# Side-chain recognition between a nanobody and ribosomal protein uS9

The target was bacterial small ribosomal subunit protein uS9: MADNQYYGTGRRKNSTARVFLRPGSGNIKINNRELNEYFGRETAQMVVRQPLELVEMTEKFDMYITVSGGGTTGQAGAIRHGITRALMQYDEALRGPLRKEGYVTRDARQVERKKIGLHKARKRPQFSKR

The starting nanobody, numbered sequentially along its chain: QVQLVESGGGSAQPGGSLRLSCAVSGSIDLILSAGWFRQAPGKQRELVARIKKYSGTINYADSVKGRFTISRDNGWNTVYLQSNSLKPEDSAVYYCNVRIYDSSIGGRADYWGQGTQVTVSS

Backbone model:
Amino acid sequence: MADNQYYGTGRRKNSTARVFLRPGSGNIKINNRELNEYFGRETAQMVVRQPLELVEMTEKFDMYITVSGGGTTGQAGAIRHGITRALMQYDEALRGPLRKEGYVTRDARQVERKKIGLHKARKRPQFSKR
Amino acid sequence: QVQLVESGGGSAQPGGSLRLSCAVSGSIDLILSAGWFRQAPGKQRELVARIKKYSGTINYADSVKGRFTISRDNGWNTVYLQSNSLKPEDSAVYYCNVRIYDSSIGGRADYWGQGTQVTVSS
């Protein structure tokens, strides 16, 4: 049984993810499906890959992920949050870059509220096809 | 700021060896990878070898596999390229590259040395 497994949970809106990192070659399984099979939308696939690409670790781990609740955007965010927390369990030195990019915080509204100087709510930008 | 200084270049006979060194100094938040590139006159700069810090992955150009070895000290203060069985086609200016996460700009940045000439007689 492999001893080198790292674990993180992530949450975004109503989505919850459990992320297991095991030594491997970069395979990603979400609810027993490949990343591109689980998320048809390319932007969601990109969100999942972001933490590992930031720190150049895309080929170090195989990821086994379960996710439930919410829609595609919430689930991708929950997964990213869980991957980020698993990476910080692996090596705390990664916290700085991951936090600077906003991957440590599960809720983007919390990050925006801490930015003193933003005056008001702005119209939400359109994303992809929705 | 980050500074890279290459050394160890020079002239070699075919079949000879050179050890290139790259001294890394300055304010470094987090090193992600380091590598060596080379550029011969009239050609594009090409990757020779790269080592990624956290994955441990090392990539070599096909033209140097089995002859060149990239390494570094434990602190990533120096990156090396051991260049064995040198050929005239290895003649080029060799550049050290370090990729870091730089918190002052909020992103990844590549830093380059000024280069060191390697000349293998034909």

All structures and outcomes described here were computed, and none was confirmed by experiment.

## Trial 1: p.Ser103Tyr

Binder Ser103, in CDR3, only grazed target Lys100. It was changed to tyrosine, and the predicted outcome for binding was an improvement. Tyr103 lay against target Gly96, Pro97 and Lys100, suggesting that its ring covered a helical surface beyond the reach of serine. The variant became the current lead.

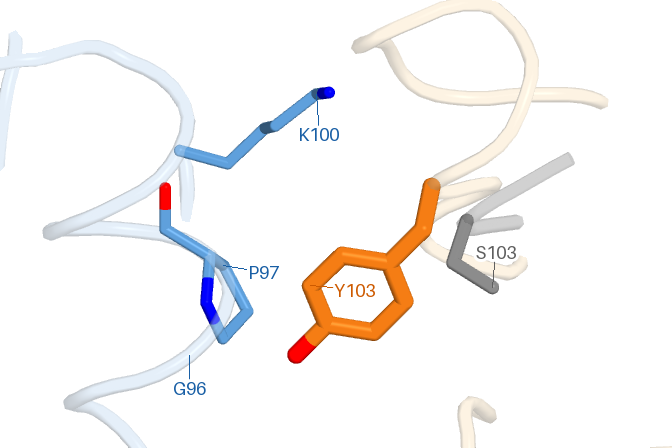
The p.Ser103Tyr site, with the old binder overlaid on the new pose, shows the old side chain in gray, the new in orange, and target Gly96, Pro97 and Lys100 in blue. Dashes in these pictures mark polar contacts in a single prediction; a bond that most other predictions lack is treated as absent in the text.

## Trial 2: p.Arg99Tyr/p.Tyr101Gly/p.Ser104Trp

In CDR3, Arg99 formed a salt bridge with target Glu56, Tyr101 contacted target Leu54, Pro97, Lys100 and Glu101, and Ser104 had no consistent partner. Our calculations indicated that replacing all three strongly disfavored complex formation. No reliable binding geometry emerged. Removing both a charge pair and a well-packed ring was a plausible cause, although the effects were not separated.

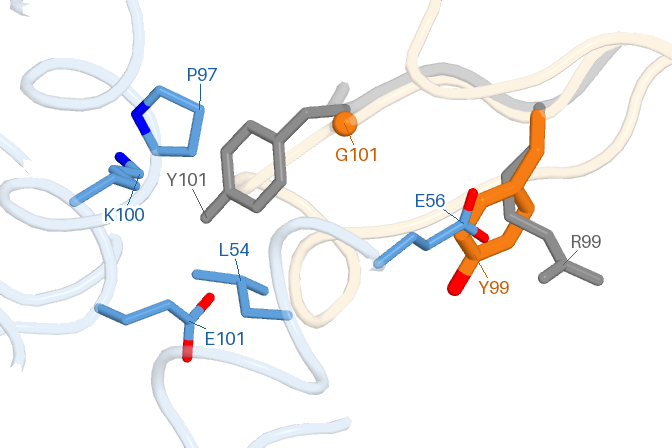
Mutations p.Arg99Tyr/p.Tyr101Gly are overlaid on the earlier pose beside target Leu54, Glu56, Pro97, Lys100 and Glu101.

## Trial 3: p.Leu32Ile/p.Tyr54Asn/p.Tyr103Gln

These mutations spanned all three binding loops. Binder Leu32 brushed target Leu54, Val55 and Glu56, binder Tyr54 rested on target Met57 and Leu94, and binder Tyr103 covered the patch around target Pro97. The variant was predicted to be a far looser binder than the current lead. It could not be placed with confidence, perhaps partly because polar amides replaced two packing rings.

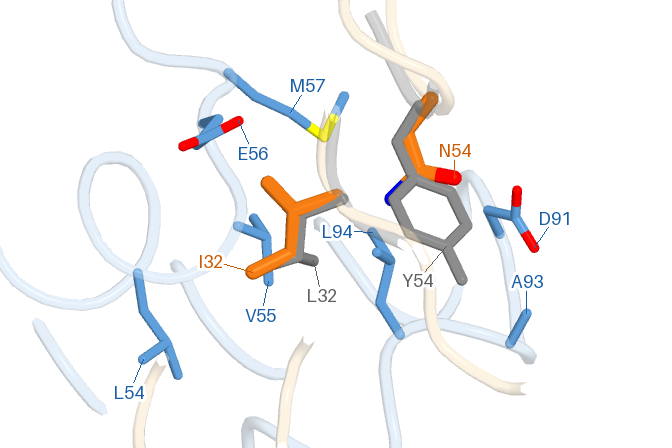
Mutations p.Leu32Ile/p.Tyr54Asn are overlaid on the earlier pose near target Val55, Glu56, Met57 and Leu94.

## Trial 4: p.Leu32Ile

Leu32 of CDR1, lightly touching target Leu54, Val55 and Glu56, was now changed alone. The computed outcome was a steep decline in binding, with no dependable pose. This mutation could therefore have accounted for the preceding result by itself. The sparse contacts did not explain such sensitivity, though isoleucine's branching near the backbone may have disturbed the loop.

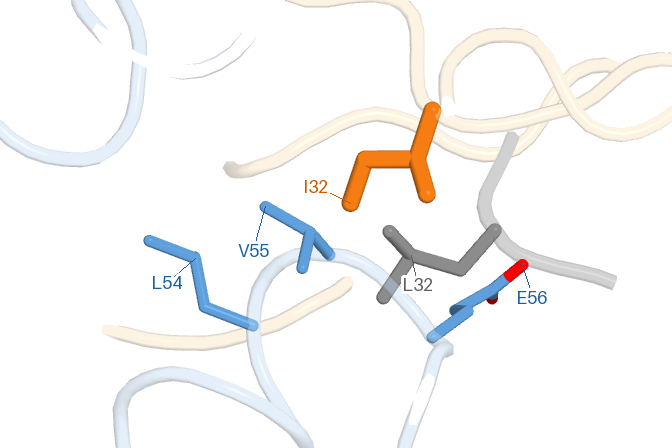
Mutation p.Leu32Ile is shown beside target Leu54, Val55 and Glu56.

## Trial 5: p.Tyr54Ile/p.Ser104Tyr

Tyr54 of CDR2 lay on target Met57 and Leu94 and made a backbone hydrogen bond to target Tyr90, while binder Ser104 lacked a stable contact. Calculations indicated that the paired mutations greatly disfavored association, leaving the complex poorly defined. Isoleucine may have been a poor substitute for a flat ring, but added bulk at binder position 104 could also have contributed.

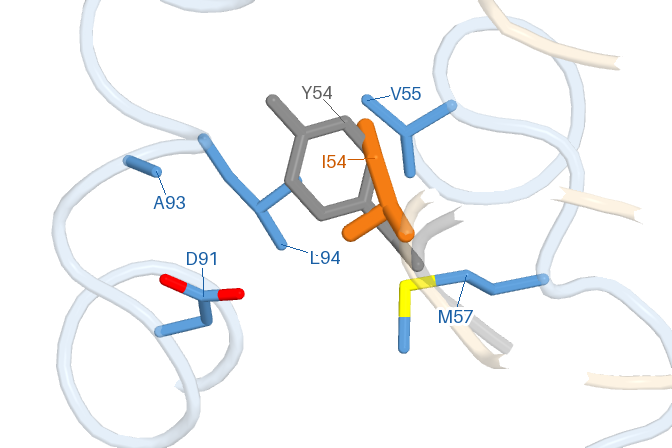
Mutation p.Tyr54Ile is shown with target Met57, Asp91, Ala93 and Leu94.

## Trial 6: p.Thr57Ile/p.Arg108Lys

Thr57 of CDR2 had no steady partner in the current lead. Arg108 of CDR3 paired with target Glu56 and hydrogen-bonded to the backbone of target Glu53. With both replaced, the nanobody was predicted to bind more tightly, and it became the current lead.

Lys108 preserved both polar interactions and also leaned on target Leu54. Binder Ile57 reached target Glu59, and binder Leu32 settled against target Glu56. The gain probably came from extra packing with the charge retained, though neither mutation was tested alone.

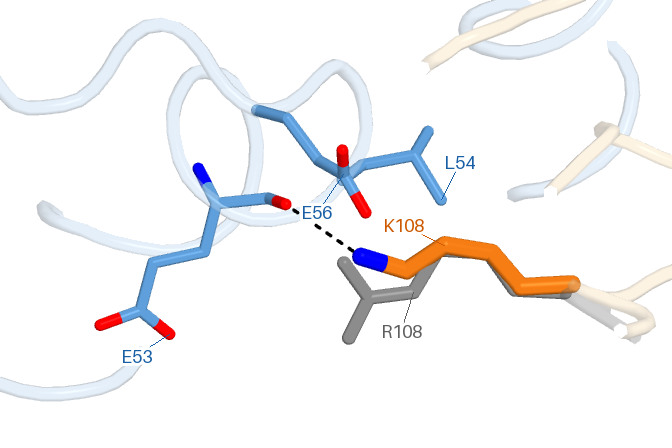
Mutation p.Arg108Lys is shown with target Glu53, Leu54 and Glu56.

## Trial 7: p.Tyr54Gly/p.Ile57Ala/p.Tyr101Phe

Binder Tyr54 contacted target Met57, Asp91 and Leu94, binder Ile57 touched target Glu59, and binder Tyr101 hydrogen-bonded to target Glu101. All three were trimmed, and predicted binding declined sharply. Gly54 scarcely reached the target, whereas Ala57 kept its contact. Phe101 still lay on target Leu54, Pro97 and Lys100 but lost Glu101. The missing ring at position 54 and missing hydroxyl at position 101 were both plausible causes.

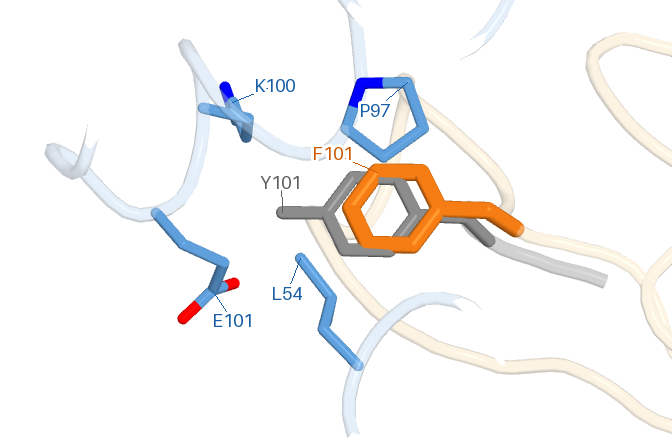
Mutation p.Tyr101Phe is shown among target Leu54, Pro97, Lys100 and Glu101.

## Trial 8: p.Gly106Asp

Gly106 of CDR3 made only glancing contact with target Lys100 and Glu101. Our calculations indicated that aspartate here disfavored complex formation. Asp106 formed a salt bridge with target Lys100 and touched target His119, so the new contacts did not explain the decline. The loop may have needed glycine's flexibility, or stripping water from the carboxylate may have cost more than the bridge returned.

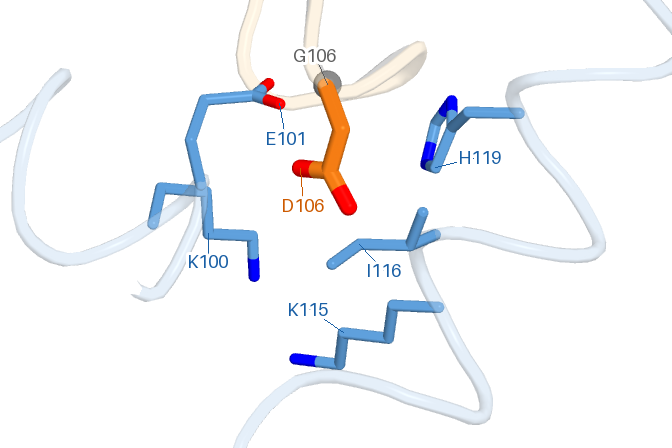
The p.Gly106Asp site, with the old binder overlaid on the new pose, is shown near target Lys100, Glu101 and His119.

## Trial 9: p.Ser33Lys/p.Tyr54Phe/p.Ser55Ala

Ser33 of CDR1 hydrogen-bonded to target Glu56. In CDR2, Tyr54 lay against target Met57, Asp91 and Leu94, and Ser55 against target Lys60. The triple variant was modelled as a tighter binder than the current lead and replaced it.

Lys33 formed a salt bridge with target Glu56, joining binder Arg99 and Lys108 around that carboxylate. Phe54 kept the tyrosine's contacts and added target Ala93, while Ala55 met target Met57 and Lys60, with a backbone hydrogen bond to the latter. Binder Tyr101 lost its packing against target Glu101 but kept the hydrogen bond. Better charge pairing and closer nonpolar contact may both have helped.

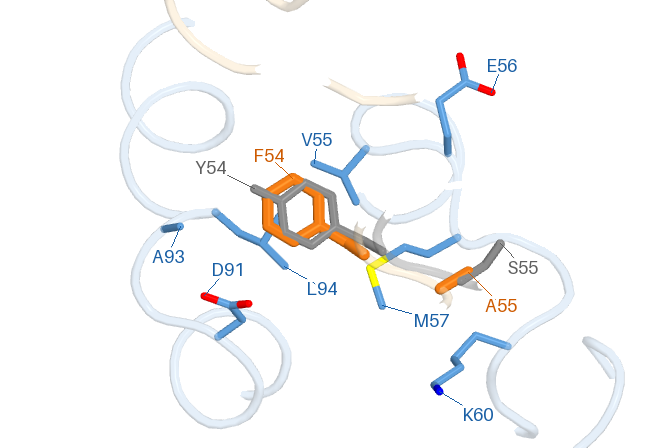
Mutations p.Tyr54Phe/p.Ser55Ala are shown with target Met57, Lys60, Asp91, Ala93 and Leu94.

## Trial 10: p.Leu32Asp/p.Arg99Ser/p.Tyr101Leu

Binder Leu32 rested on target Val55 and Glu56, binder Arg99 paired with that glutamate, and binder Tyr101 spanned target Leu54, Pro97, Lys100 and Glu101. The predicted outcome of changing them was a large decline in binding, and no trustworthy arrangement was found. Placing an acid beside target Glu56 while removing a positive partner probably spoiled the charge match, and losing the ring may have compounded this.

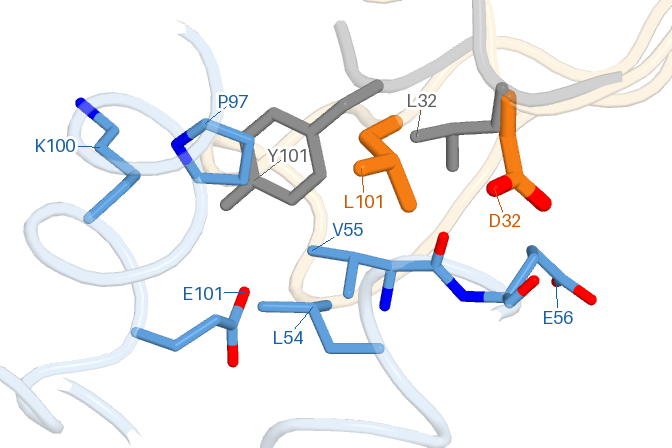
Mutations p.Leu32Asp/p.Tyr101Leu are overlaid on the earlier pose near target Val55, Glu56, Pro97 and Glu101.

## Trial 11: p.Tyr103Trp

Binder Tyr103 covered target Gly96 and Pro97. Calculations indicated that enlarging it to tryptophan disfavored association. Trp103 retained both contacts and reached target Lys100, leaving the decline without an obvious explanation. Since tyrosine also outperformed serine, a single ring may have fitted this surface best.

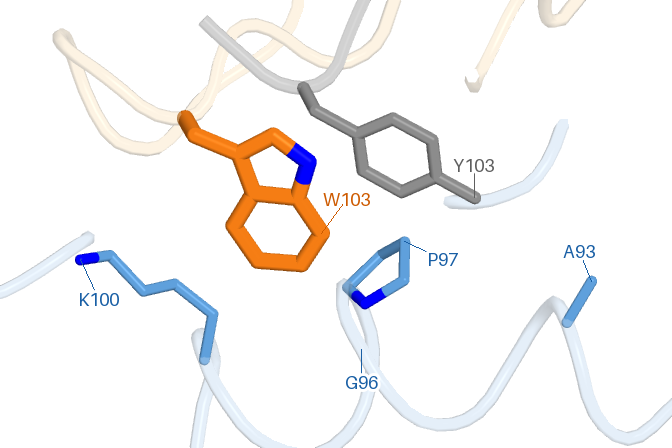
Mutation p.Tyr103Trp is shown against target Gly96, Pro97 and Lys100.

## Trial 12: p.Phe54Tyr/p.Lys108Asn

Binder Phe54 contacted target Met57, Asp91, Ala93 and Leu94, while binder Lys108 engaged target Glu56 and the backbone of target Glu53 and Leu54. The double variant was predicted to bind far more loosely than the current lead. Tyr54 reproduced the phenylalanine's contacts, but Asn108 kept only the hydrogen bond to target Leu54. Because earlier leads had accommodated Tyr54, losing lysine's charge and reach was the likelier cause.

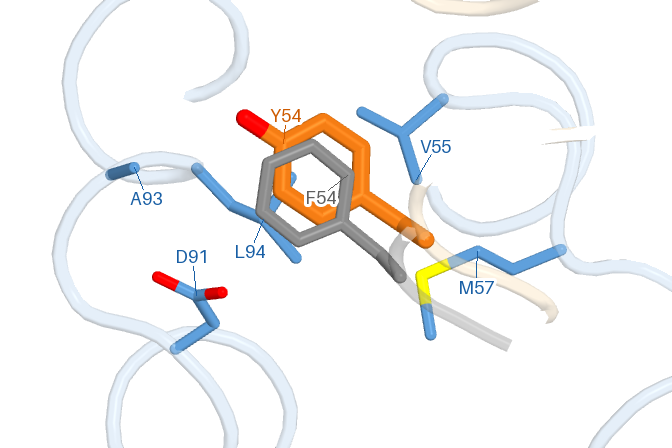
Mutation p.Phe54Tyr is shown with target Met57, Asp91, Ala93 and Leu94.

## Trial 13: p.Phe54Trp

Binder Phe54, seated on the patch around target Met57 and Leu94, was changed to tryptophan. The computed outcome for binding was a decline. Trp54 packed against the same residues but lost the backbone hydrogen bond to target Tyr90, suggesting that the larger ring had shifted CDR2.

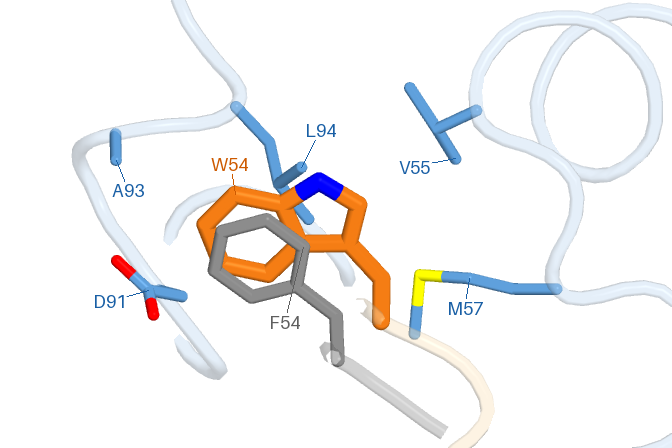
Mutation p.Phe54Trp is shown beside target Met57, Asp91, Ala93 and Leu94.

## Trial 14: p.Leu30Val

Leu30 of CDR1 rested on target Pro97. Our calculations indicated that shortening it to valine favored complex formation, and the mutation was kept. Val30 held the same contact, while binder Tyr101 and Tyr103 regained packing against target Glu101 and Lys100, respectively. The smaller side chain may have let CDR3 settle closer.

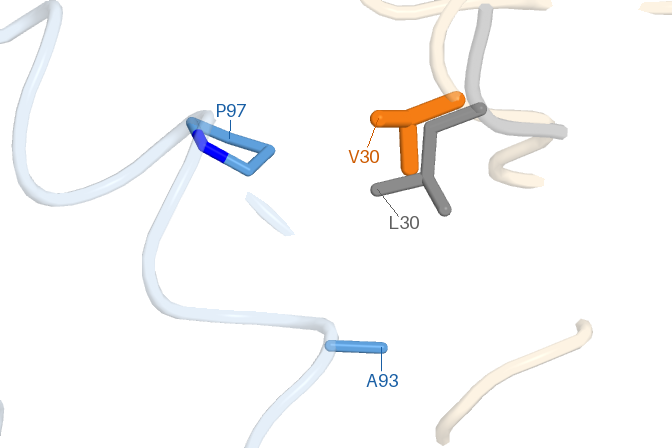
Mutation p.Leu30Val is shown near target Ala93 and Pro97.

## Trial 15: p.Tyr101Arg

Binder Tyr101 lay across target Leu54, Pro97, Lys100 and Glu101, hydrogen-bonding to the last. The arginine variant was predicted to be a much looser binder than the current lead. Arg101 formed a salt bridge with target Glu101 but gave up Pro97 and Lys100, and binder Phe54, Tyr103 and Lys108 also lost contacts. A new charge pair apparently could not replace the ring's packing.

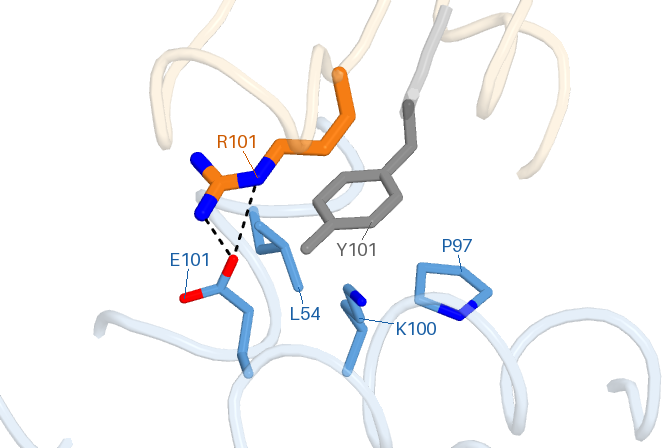
Mutation p.Tyr101Arg is shown among target Leu54, Pro97, Lys100 and Glu101.

## The resulting design and the target's preferences

The best design came from trial 14 and carried p.Leu30Val/p.Ser33Lys/p.Tyr54Phe/p.Ser55Ala/p.Thr57Ile/p.Ser103Tyr/p.Arg108Lys. Its interface was modelled with confidence, and its predicted binding was far better than that of the starting nanobody.

Its sequence was: QVQLVESGGGSAQPGGSLRLSCAVSGSIDVILKAGWFRQAPGKQRELVARIKKFAGIINYADSVKGRFTISRDNGWNTVYLQSNSLKPEDSAVYYCNVRIYDYSIGGKADYWGQGTQVTVSS

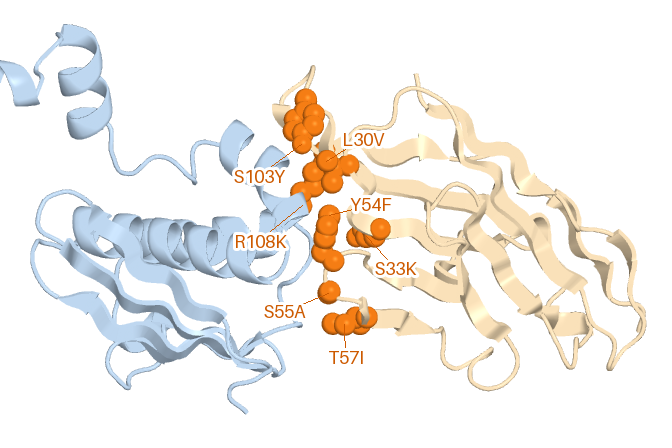
The final complex shows the target in pale blue and the binder in pale orange, with side chains that differ from the start as orange spheres.

The predictions favored positive charges facing the target's acidic loop: binder Lys33, Arg99 and Lys108 around target Glu56, with the unvaried binder Lys52 beside target Glu59. They also favored single aromatic rings, with binder Phe54 on target Met57 and Leu94, and binder Tyr101 and Tyr103 around target Pro97, where Tyr101 could also hydrogen-bond to target Glu101. Nonpolar Val30, Leu32, Ala55 and Ile57 completed the binder's surface.

The predictions argued against isoleucine at binder position 32, tryptophan at 54 or 103, arginine at 101 and aspartate at 106. Combinations that removed an interface ring or a positive partner of target Glu56 also fared badly. New salt bridges were not sufficient on their own, and shape appeared to matter alongside charge.